Mutating an antibody against a phage tail assembly protein

The target was a phage tail assembly protein from Caulobacteraceae, possibly one domain of it: MTDTVFTTVEFEEGFKRGDETITKVQLRRPMAGELRGLSTMDVIRQEYAAIEKLTPRISMPALTIADVANLSAPDFLELGNAIADFFMSRQSREKAGL

The starting antibody Fv, numbered sequentially along each chain, was: VH: QVQLQQSGAELVKPGASVKLSCKASGYTSTFNFIYWVKQRPGQGLEWIGEILFELGTTNFNEKFKSKATLTVDKSSSTAYMQLSSLTSEDSAVYYCTRRRDYFYWGQGTLVTVSA VL: DIQMTQSPASLSVSVGETVTITCRASENVYLQLAWYQQKQGKSPQLLVYAVYILKDGVPSRFSGSGSGTQYSLKINSLQSEDFGSYYCQHRASGRLTFGGGTKLEIK

This is the structural model for those sequences.
Amino acid sequence: MTDTVFTTVEFEEGFKRGDETITKVQLRRPMAGELRGLSTMDVIRQEYAAIEKLTPRISMPALTIADVANLSAPDFLELGNAIADFFMSRQSREKAGL
Amino acid sequence: QVQLQQSGAELVKPGASVKLSCKASGYTSTFNFIYWVKQRPGQGLEWIGEILFELGTTNFNEKFKSKATLTVDKSSSTAYMQLSSLTSEDSAVYYCTRRRDYFYWGQGTLVTVSA
Amino acid sequence: DIQMTQSPASLSVSVGETVTITCRASENVYLQLAWYQQKQGKSPQLLVYAVYILKDGVPSRFSGSGSGTQYSLKINSLQSEDFGSYYCQHRASGRLTFGGGTKLEIK
């Protein structure tokens, strides 16, 4: 029943929430409800619109659309990589050492 | 480091088909999108299509949908592009490229279609 | 489909000059823009990715900038080895989109 259900993304620059800078976010493995309205292929490709829409649904603390838009390019890529990794098969994860 | 090794130059006749290969080596992620790009002499770069190596799922530029077929062989870590019904317009260098943080390019394969 | 309009198409300049090449997208590309240099007979070579980030080994006289739909590659103090063709590139929905290219020639 339980594959990996959570992962932590560590941002280099992070994003601001008020006067604070957030550099760590936990992501939950997306369930079918969170993927509603999204193309799974676009998520695996890490398409901006797909990552922007999905991230608020699965992040803790929850990122807003604006928070995603304000990420640096390297931080956005790290977020997208972490999300795409949820879609790896068990065999592929073992080959990659994850 | 990711490396893409492409097959050698091809000299082919009009109407024939050719199958080009692109072998991935080095560090590999678990989701590998392989893209194919055409460049005619003195011309710009033109996207042909993409294939997701792990699933074989493809997406094509409509211009090339009936010209190109993309496949993969997981056991050899090789992606293939077959070009059919060749004409002089198909004479070009064909690149494969793969994305991680940025795109890594193969060295290109020259295809010459000569009557 | 995103279209990338690159300008100028060609440019004749002297060593030591500063050059700016622009790429305009038909919609926001969300920091997913790269610049390539291509020498005749060679594969494209990455210069800049993620709009601003120089690939390791690329001289600091190259810089990328922009946001939204407008992007630029700047070459300060042009060197003889910088002549060739330049392309911007974006990826969306599994499509690669290239600018039309800029041929940089010796005046």

Every structure and binding outcome here came from prediction, and nothing was measured.

Step 1. We began with heavy T57Y and light L31Q/S93N. Heavy T57 had rested on target M41, light L31 on target A73, and light S93 had made a backbone hydrogen bond to target E47. Predicted binding was stronger, making this the current lead. Heavy Y57 kept its contact and added a hydrogen bond to target R45, plausibly thanks to its longer reach. Light N93 kept the backbone bond, light Q31 had no consistent partner, and light Y49 settled against target L77. No single mutation could be credited.

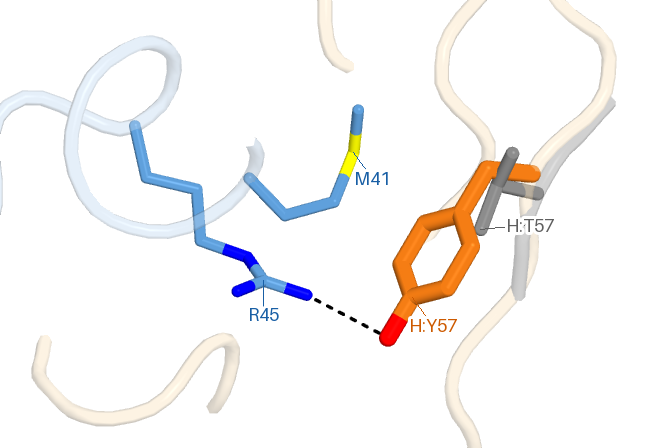
Heavy T57Y near target M41 and R45, with the old side chain gray, the new one orange and target residues blue. In every panel, a dashed line is a polar contact in that particular model; a bond that most other predictions lack is treated as absent in the text.

Step 2. Next came heavy Y57S and light Y30K/Q32R. Heavy Y57 had engaged target M41 and R45, light Y30 had leaned on target Y48, and light Q32 had grazed target Q46, Y48 and F76. Predicted binding was far weaker than for the current lead, and no reliable pose emerged. Removing aromatic rings while adding positive charge near target R45 may have been too much at once.

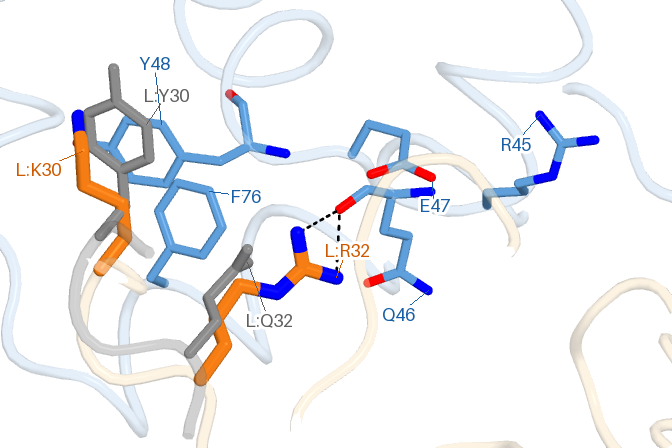
Light Y30K/Q32R with target R45, Q46, E47, Y48 and F76.

Step 3. Heavy E50K came with light Q32V/R91F. Heavy E50 had formed a salt bridge with target R45. Light R91 had lain against that arginine, hydrogen bonded to its backbone and paired with target E47, while light Q32 had only skimmed the surface. The result was much weaker predicted binding, with no trustworthy placement. Both salt bridges had lost a partner, and a lysine facing target R45 would probably be repelled.

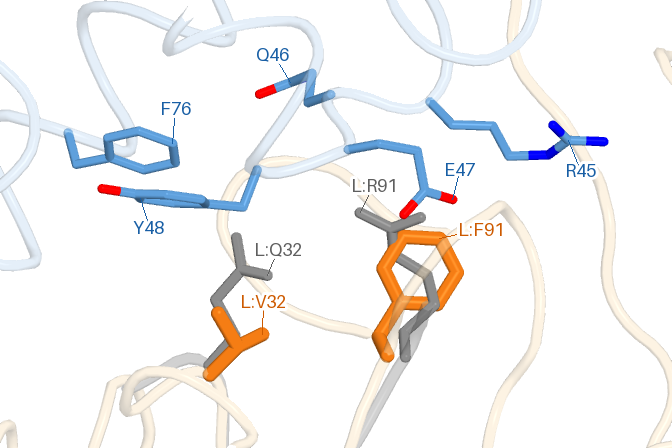
Light Q32V/R91F, overlaid on the earlier pose, with target R45, Q46, E47, Y48 and F76.

Step 4. We tried heavy L52I/D101E and light N93L. The original residues had, respectively, touched target M41, hydrogen bonded to target N81 and made the backbone bond to target E47. Predicted binding was about the same, so the current lead stayed. In a shifted pose, both heavy replacements made only faint contact, but heavy F31 reached target A84 and heavy E54 reached target M88. Light L93 kept the backbone bond, which needs no particular side chain, and also lay against target E47. Gains and losses apparently balanced.

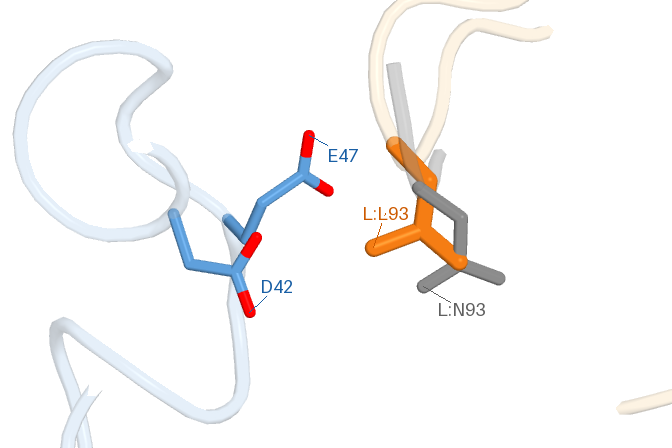
Light N93L beside target D42 and E47.

Step 5. Heavy T30L was paired with light Y49V/A50L. Heavy T30 had sat against target N81, light Y49 in the framework against target L77, and light A50 against target A73. This time predicted binding weakened. Heavy L30 met target M88, light L50 covered target A73 and L77, and heavy R100 gained a salt bridge to target D85. Light V49 lost steady contact, perhaps a cost of removing the ring, although the contacts alone did not explain the decline.

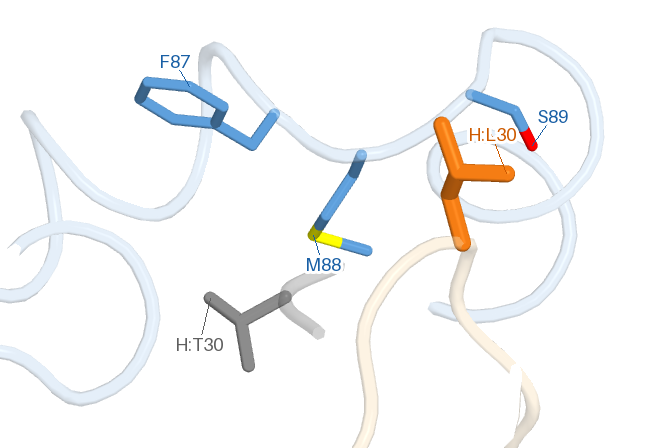
Heavy T30L near target F87, M88 and S89, with the old binder overlaid on the new pose.

Step 6. The mutations were heavy F33L/R100V. In CDR-H1, heavy F33 had pressed on target I44 and R45, while in CDR-H3 heavy R100 had brushed target N81. Weaker predicted binding followed. Heavy L33 retained only target R45, heavy V100 had no regular contact, and heavy D101 lost its bond to target N81. Leucine probably covered this stretch of helix less well than a broad ring.

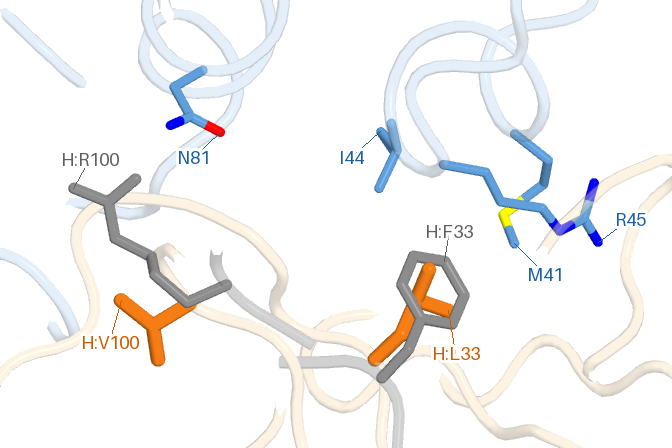
Heavy F33L/R100V with target M41, I44, R45 and N81.

Step 7. Then came heavy S29G/D101A. Heavy S29 had lightly touched target D85 and M88, and heavy D101 had hydrogen bonded to target N81. Predicted binding came out weaker. Heavy G29 kept the faint contacts, heavy A101 merely grazed target L77, and heavy Y27 left target A96. The missing hydrogen bond was an incomplete explanation, since step 4 had tolerated its loss. Glycine may also have loosened the loop.

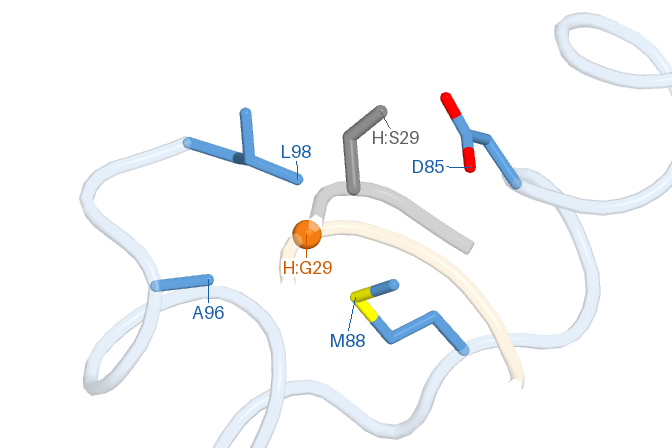
Heavy S29G near target D85, M88, A96 and L98.

Step 8. We combined heavy Y57D/D101N with light R91Y. Heavy Y57 had contacted target M41 and R45, heavy D101 target N81, and light R91 target R45 and E47. Predicted binding was essentially unchanged, and the current lead stood. Heavy D57 still touched target M41, and heavy N101 preserved its hydrogen bond without a charge. Light Y91 made only glancing contact. New packing of heavy L55 on target R93 and light N93 on target E47 may have compensated.

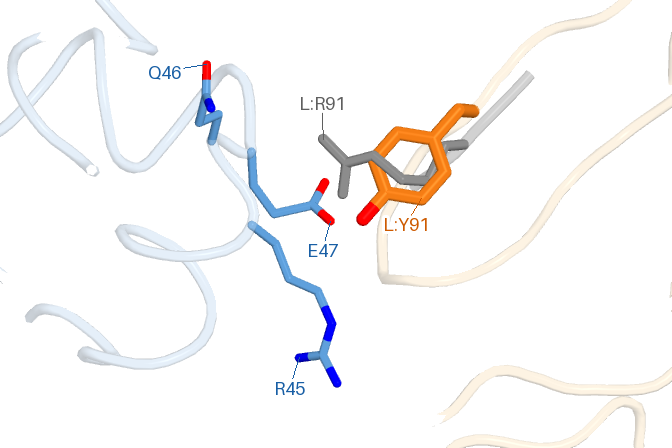
Light R91Y beside target R45, Q46 and E47.

Step 9. Light R91Y returned, now with heavy S29F. The arginine had held target R45 and E47, and the serine had skimmed target D85 and M88. Here predicted binding was weaker. Light Y91 kept the packing and backbone bond at target R45 but could not form the salt bridge, and heavy F29 found no stable partner. Heavy R99 and R100 gained polar contacts with target Q46 and D85. Given step 8, the lost salt bridge seemed unlikely to be the whole explanation.

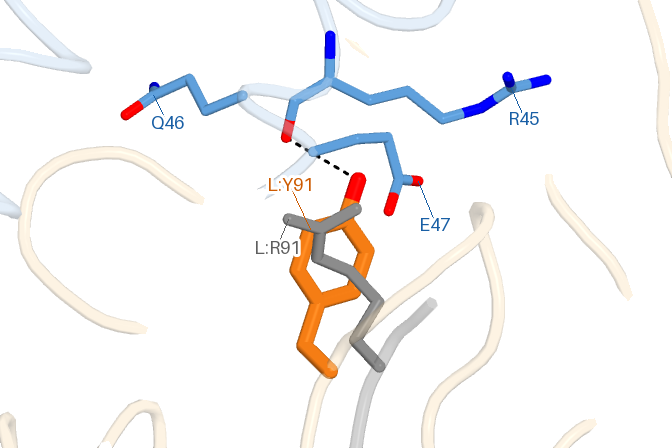
Light R91Y with target R45, Q46 and E47.

Step 10. This step brought heavy S29N/N59L and light Y30N. Heavy S29 had been marginally in touch with target D85 and M88, heavy N59 likewise with target R45, and light Y30 had rested on target Y48. Little changed in predicted binding, and we kept the current lead. Each replacement retained its predecessor's contacts. Light position 30 apparently could do without a ring, and heavy position 29 seemed comfortable with a small polar residue.

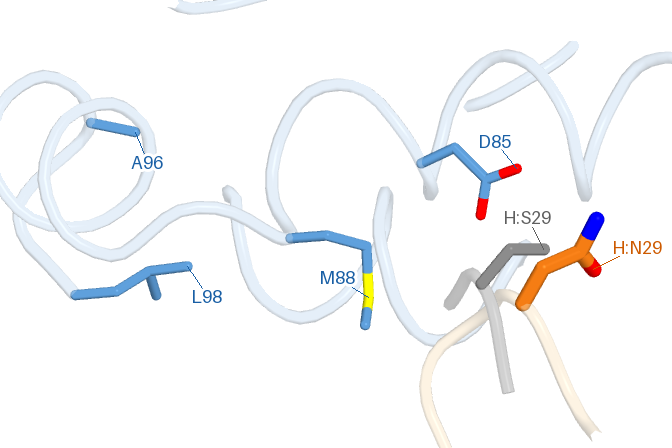
Heavy S29N near target D85, M88, A96 and L98.

Step 11. Heavy F31Y/F33G was joined by light A92L. Heavy F31 had nestled against target I44, F87 and M88, heavy F33 against target I44 and R45, and light A92 had brushed target E47. Predicted binding became far weaker, and the pose was uncertain. Glycine removed a whole ring from the interface, while tyrosine brought a hydroxyl toward a hydrophobic patch. Either could have been costly.

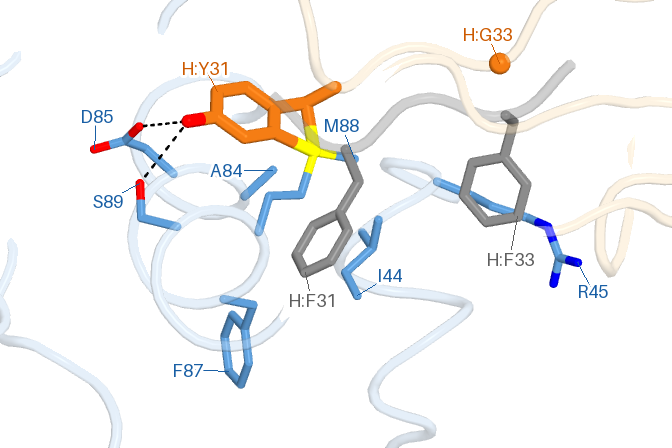
Heavy F31Y/F33G with target I44, R45, A84, D85, F87, M88 and S89.

Step 12. We turned to heavy F53L and light A92Y. Heavy F53 had made no consistent target contact, and light A92 had just reached target E47. Predicted binding strengthened, and this became the current lead. Neither new residue gained a contact, but the pose shifted. Heavy F31 added target A84, light Q32 met target Y48, and light R91 packed against target E47. Heavy L52 loosened from target M41, and heavy D101 lost its bond to target N81. The benefit was probably indirect, through how the loops sat.

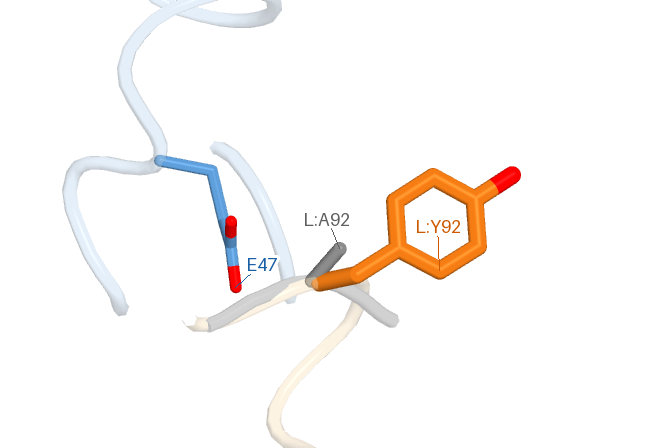
Light A92Y near target E47, with the old binder overlaid on the new pose.

Step 13. Heavy D101N came back with light L96T. Heavy D101 had only grazed target L77 in the current lead, and light L96 had lacked a steady target partner. Much weaker predicted binding resulted, without a dependable pose. The earlier contacts did not account for this. Since step 8 had tolerated heavy D101N, either the changed background mattered or light L96 had perhaps supported the pairing of the antibody chains.

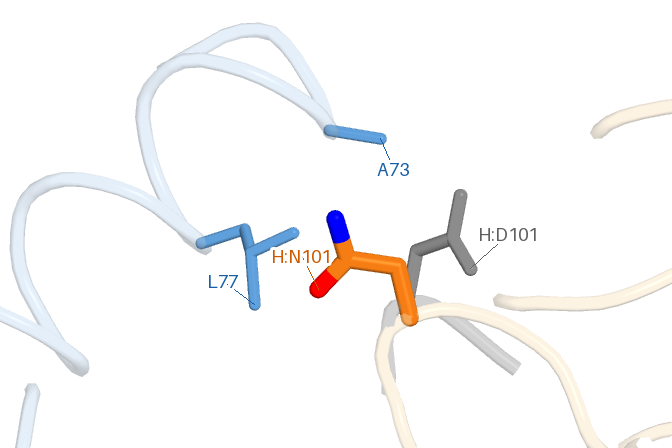
Heavy D101N, overlaid on the earlier pose, near target A73 and L77.

Step 14. The next set was heavy T28S/F33M/D101K. Heavy T28 had no regular contact, heavy F33 had spanned target M41, I44 and R45, and heavy D101 had skimmed target L77. Predicted binding was far weaker, with no convincing arrangement of the complex. Flexible methionine may have been a poor substitute for the ring, in keeping with steps 6 and 11. The charge reversal beside heavy R99 and R100 could also have disturbed CDR-H3.

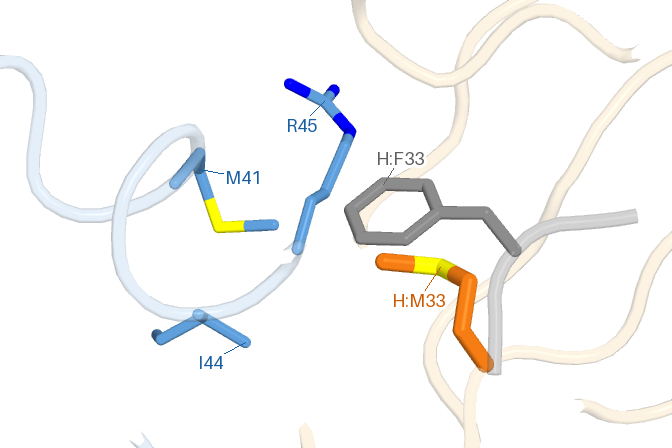
Heavy F33M with target M41, I44 and R45.

Step 15. We tested heavy N59D/R100F with light R91Y. Heavy N59 and R100 had lightly touched target R45 and L77, respectively, while light R91 had gripped target R45 and E47. The variant had far weaker predicted binding and could not be placed reliably. Light R91Y had done less harm in earlier combinations, so its companions or the new background probably contributed. As in step 6, heavy R100 had been exchanged for a hydrophobic residue.

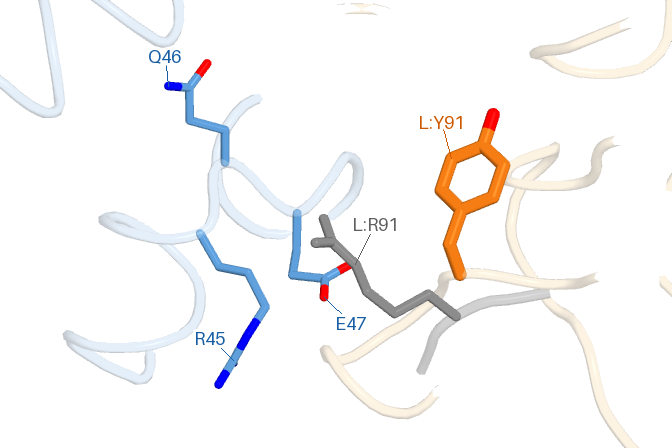
Light R91Y near target R45, Q46 and E47.

Step 16. Heavy Y35E accompanied light N93D. Heavy Y35 had brushed target R45, and light N93 had made the backbone bond to target E47. Predicted binding weakened sharply. The pose moved, and although light D93 kept that bond, heavy E35 found no steady partner. Heavy Y57 lost its bond to target R45, and the light-chain packing gained in step 12 disappeared, despite new contacts elsewhere. Repulsion between light D93 and target D42 or E47 was plausible, as was a cost for burying heavy E35.

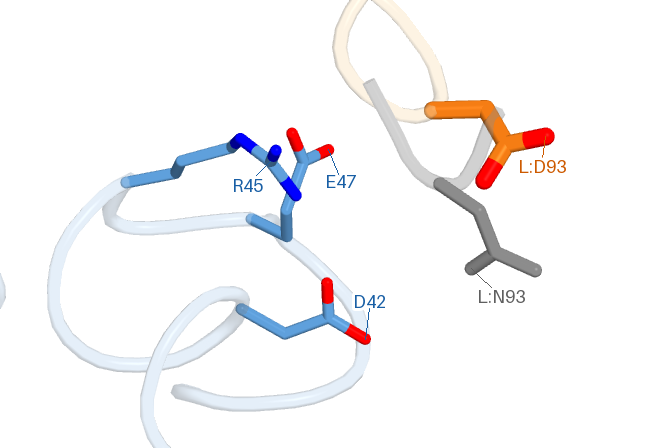
Light N93D with target D42, R45 and E47.

Step 17. We made heavy F31P/L52Y. Heavy F31 had covered target I44, A84, F87 and M88, whereas heavy L52 had scarcely reached target M41. Predicted binding was weaker. In the shifted pose heavy Y52 packed on target M41 and heavy D101 regained its bond to target N81, but heavy P31 kept only target I44 and A84. Proline was probably too short to cover the hydrophobic patch.

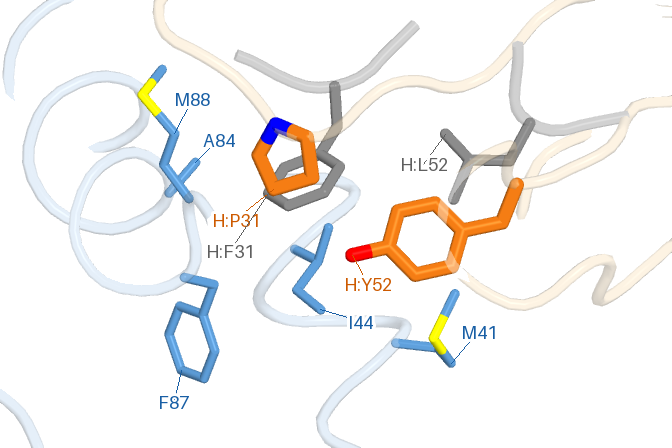
Heavy F31P/L52Y with target M41, I44, A84, F87 and M88.

Step 18. Heavy F103D was combined with light L33F/I53V. None of the old residues had held a steady target contact in the current lead. Stronger predicted binding made this the new lead. The pose shifted, light V53 met target P74, and heavy R100 packed against and hydrogen bonded to target N81 while forming a salt bridge with target D85. Heavy Y57 lost its bond to target R45, and heavy F31 and light R91 gave up some packing. Heavy D103 and light F33 still had no steady contact, so any contribution was probably through loop positioning.

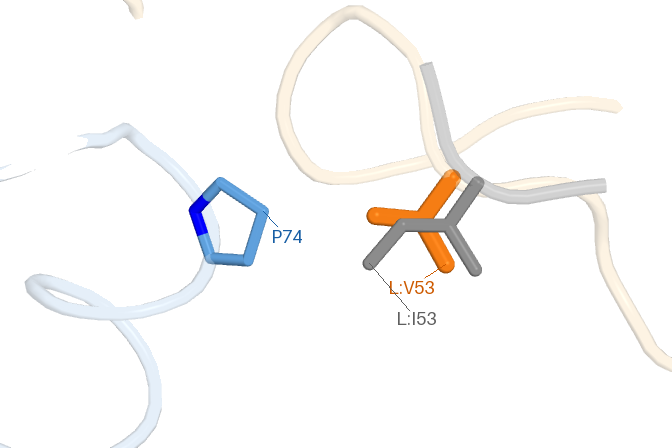
Light I53V near target P74, with the old binder overlaid on the new pose.

That design was the best overall, with a confidently modelled interface and far stronger predicted binding than the start. It carried heavy F53L/T57Y/F103D and light L31Q/L33F/I53V/A92Y/S93N: VH: QVQLQQSGAELVKPGASVKLSCKASGYTSTFNFIYWVKQRPGQGLEWIGEILLELGYTNFNEKFKSKATLTVDKSSSTAYMQLSSLTSEDSAVYYCTRRRDYDYWGQGTLVTVSA VL: DIQMTQSPASLSVSVGETVTITCRASENVYQQFAWYQQKQGKSPQLLVYAVYVLKDGVPSRFSGSGSGTQYSLKINSLQSEDFGSYYCQHRYNGRLTFGGGTKLEIK

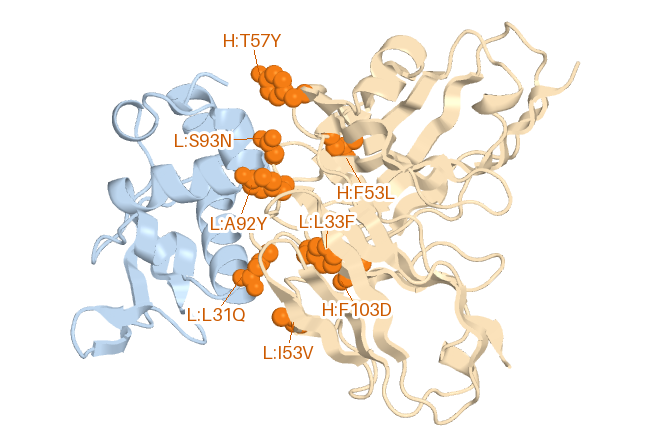
The final complex, with the target pale blue, the binder pale orange and side chains that differ from the start as orange spheres.

So what did this target want? The predictions favored phenylalanine at heavy 31 and 33, covering the helical surface of target M41, I44, F87 and M88, with heavy L52 and Y57 also against target M41. They favored acidic heavy E50 opposite target R45, and basic heavy R100 reaching target N81 and D85. Heavy R99 bonded to the backbone of target R45 despite their like charges.

On the light chain, the favored design placed Y30 and Y92 against target Y48, Q32 against target F76, and Y49 against target L77. Small hydrophobic residues at light 50, 51 and 53 fitted target A73 and P74, while light Y52 hydrogen bonded to target E13. Light 93 and 94 held target E47 through backbone bonds, with an uncharged side chain preferred at light 93. No replacement of light R91 improved predicted binding, although its salt bridge was absent from the final model.

The predictions argued against replacing heavy F31 or F33, putting lysine at heavy 50, making heavy 100 hydrophobic, or adding acid at heavy 35 and light 93. Because mutations always came in groups, these preferences remained inferences. Positions with little direct contact also deserved attention, since changes there accompanied both stronger and much weaker predicted binding.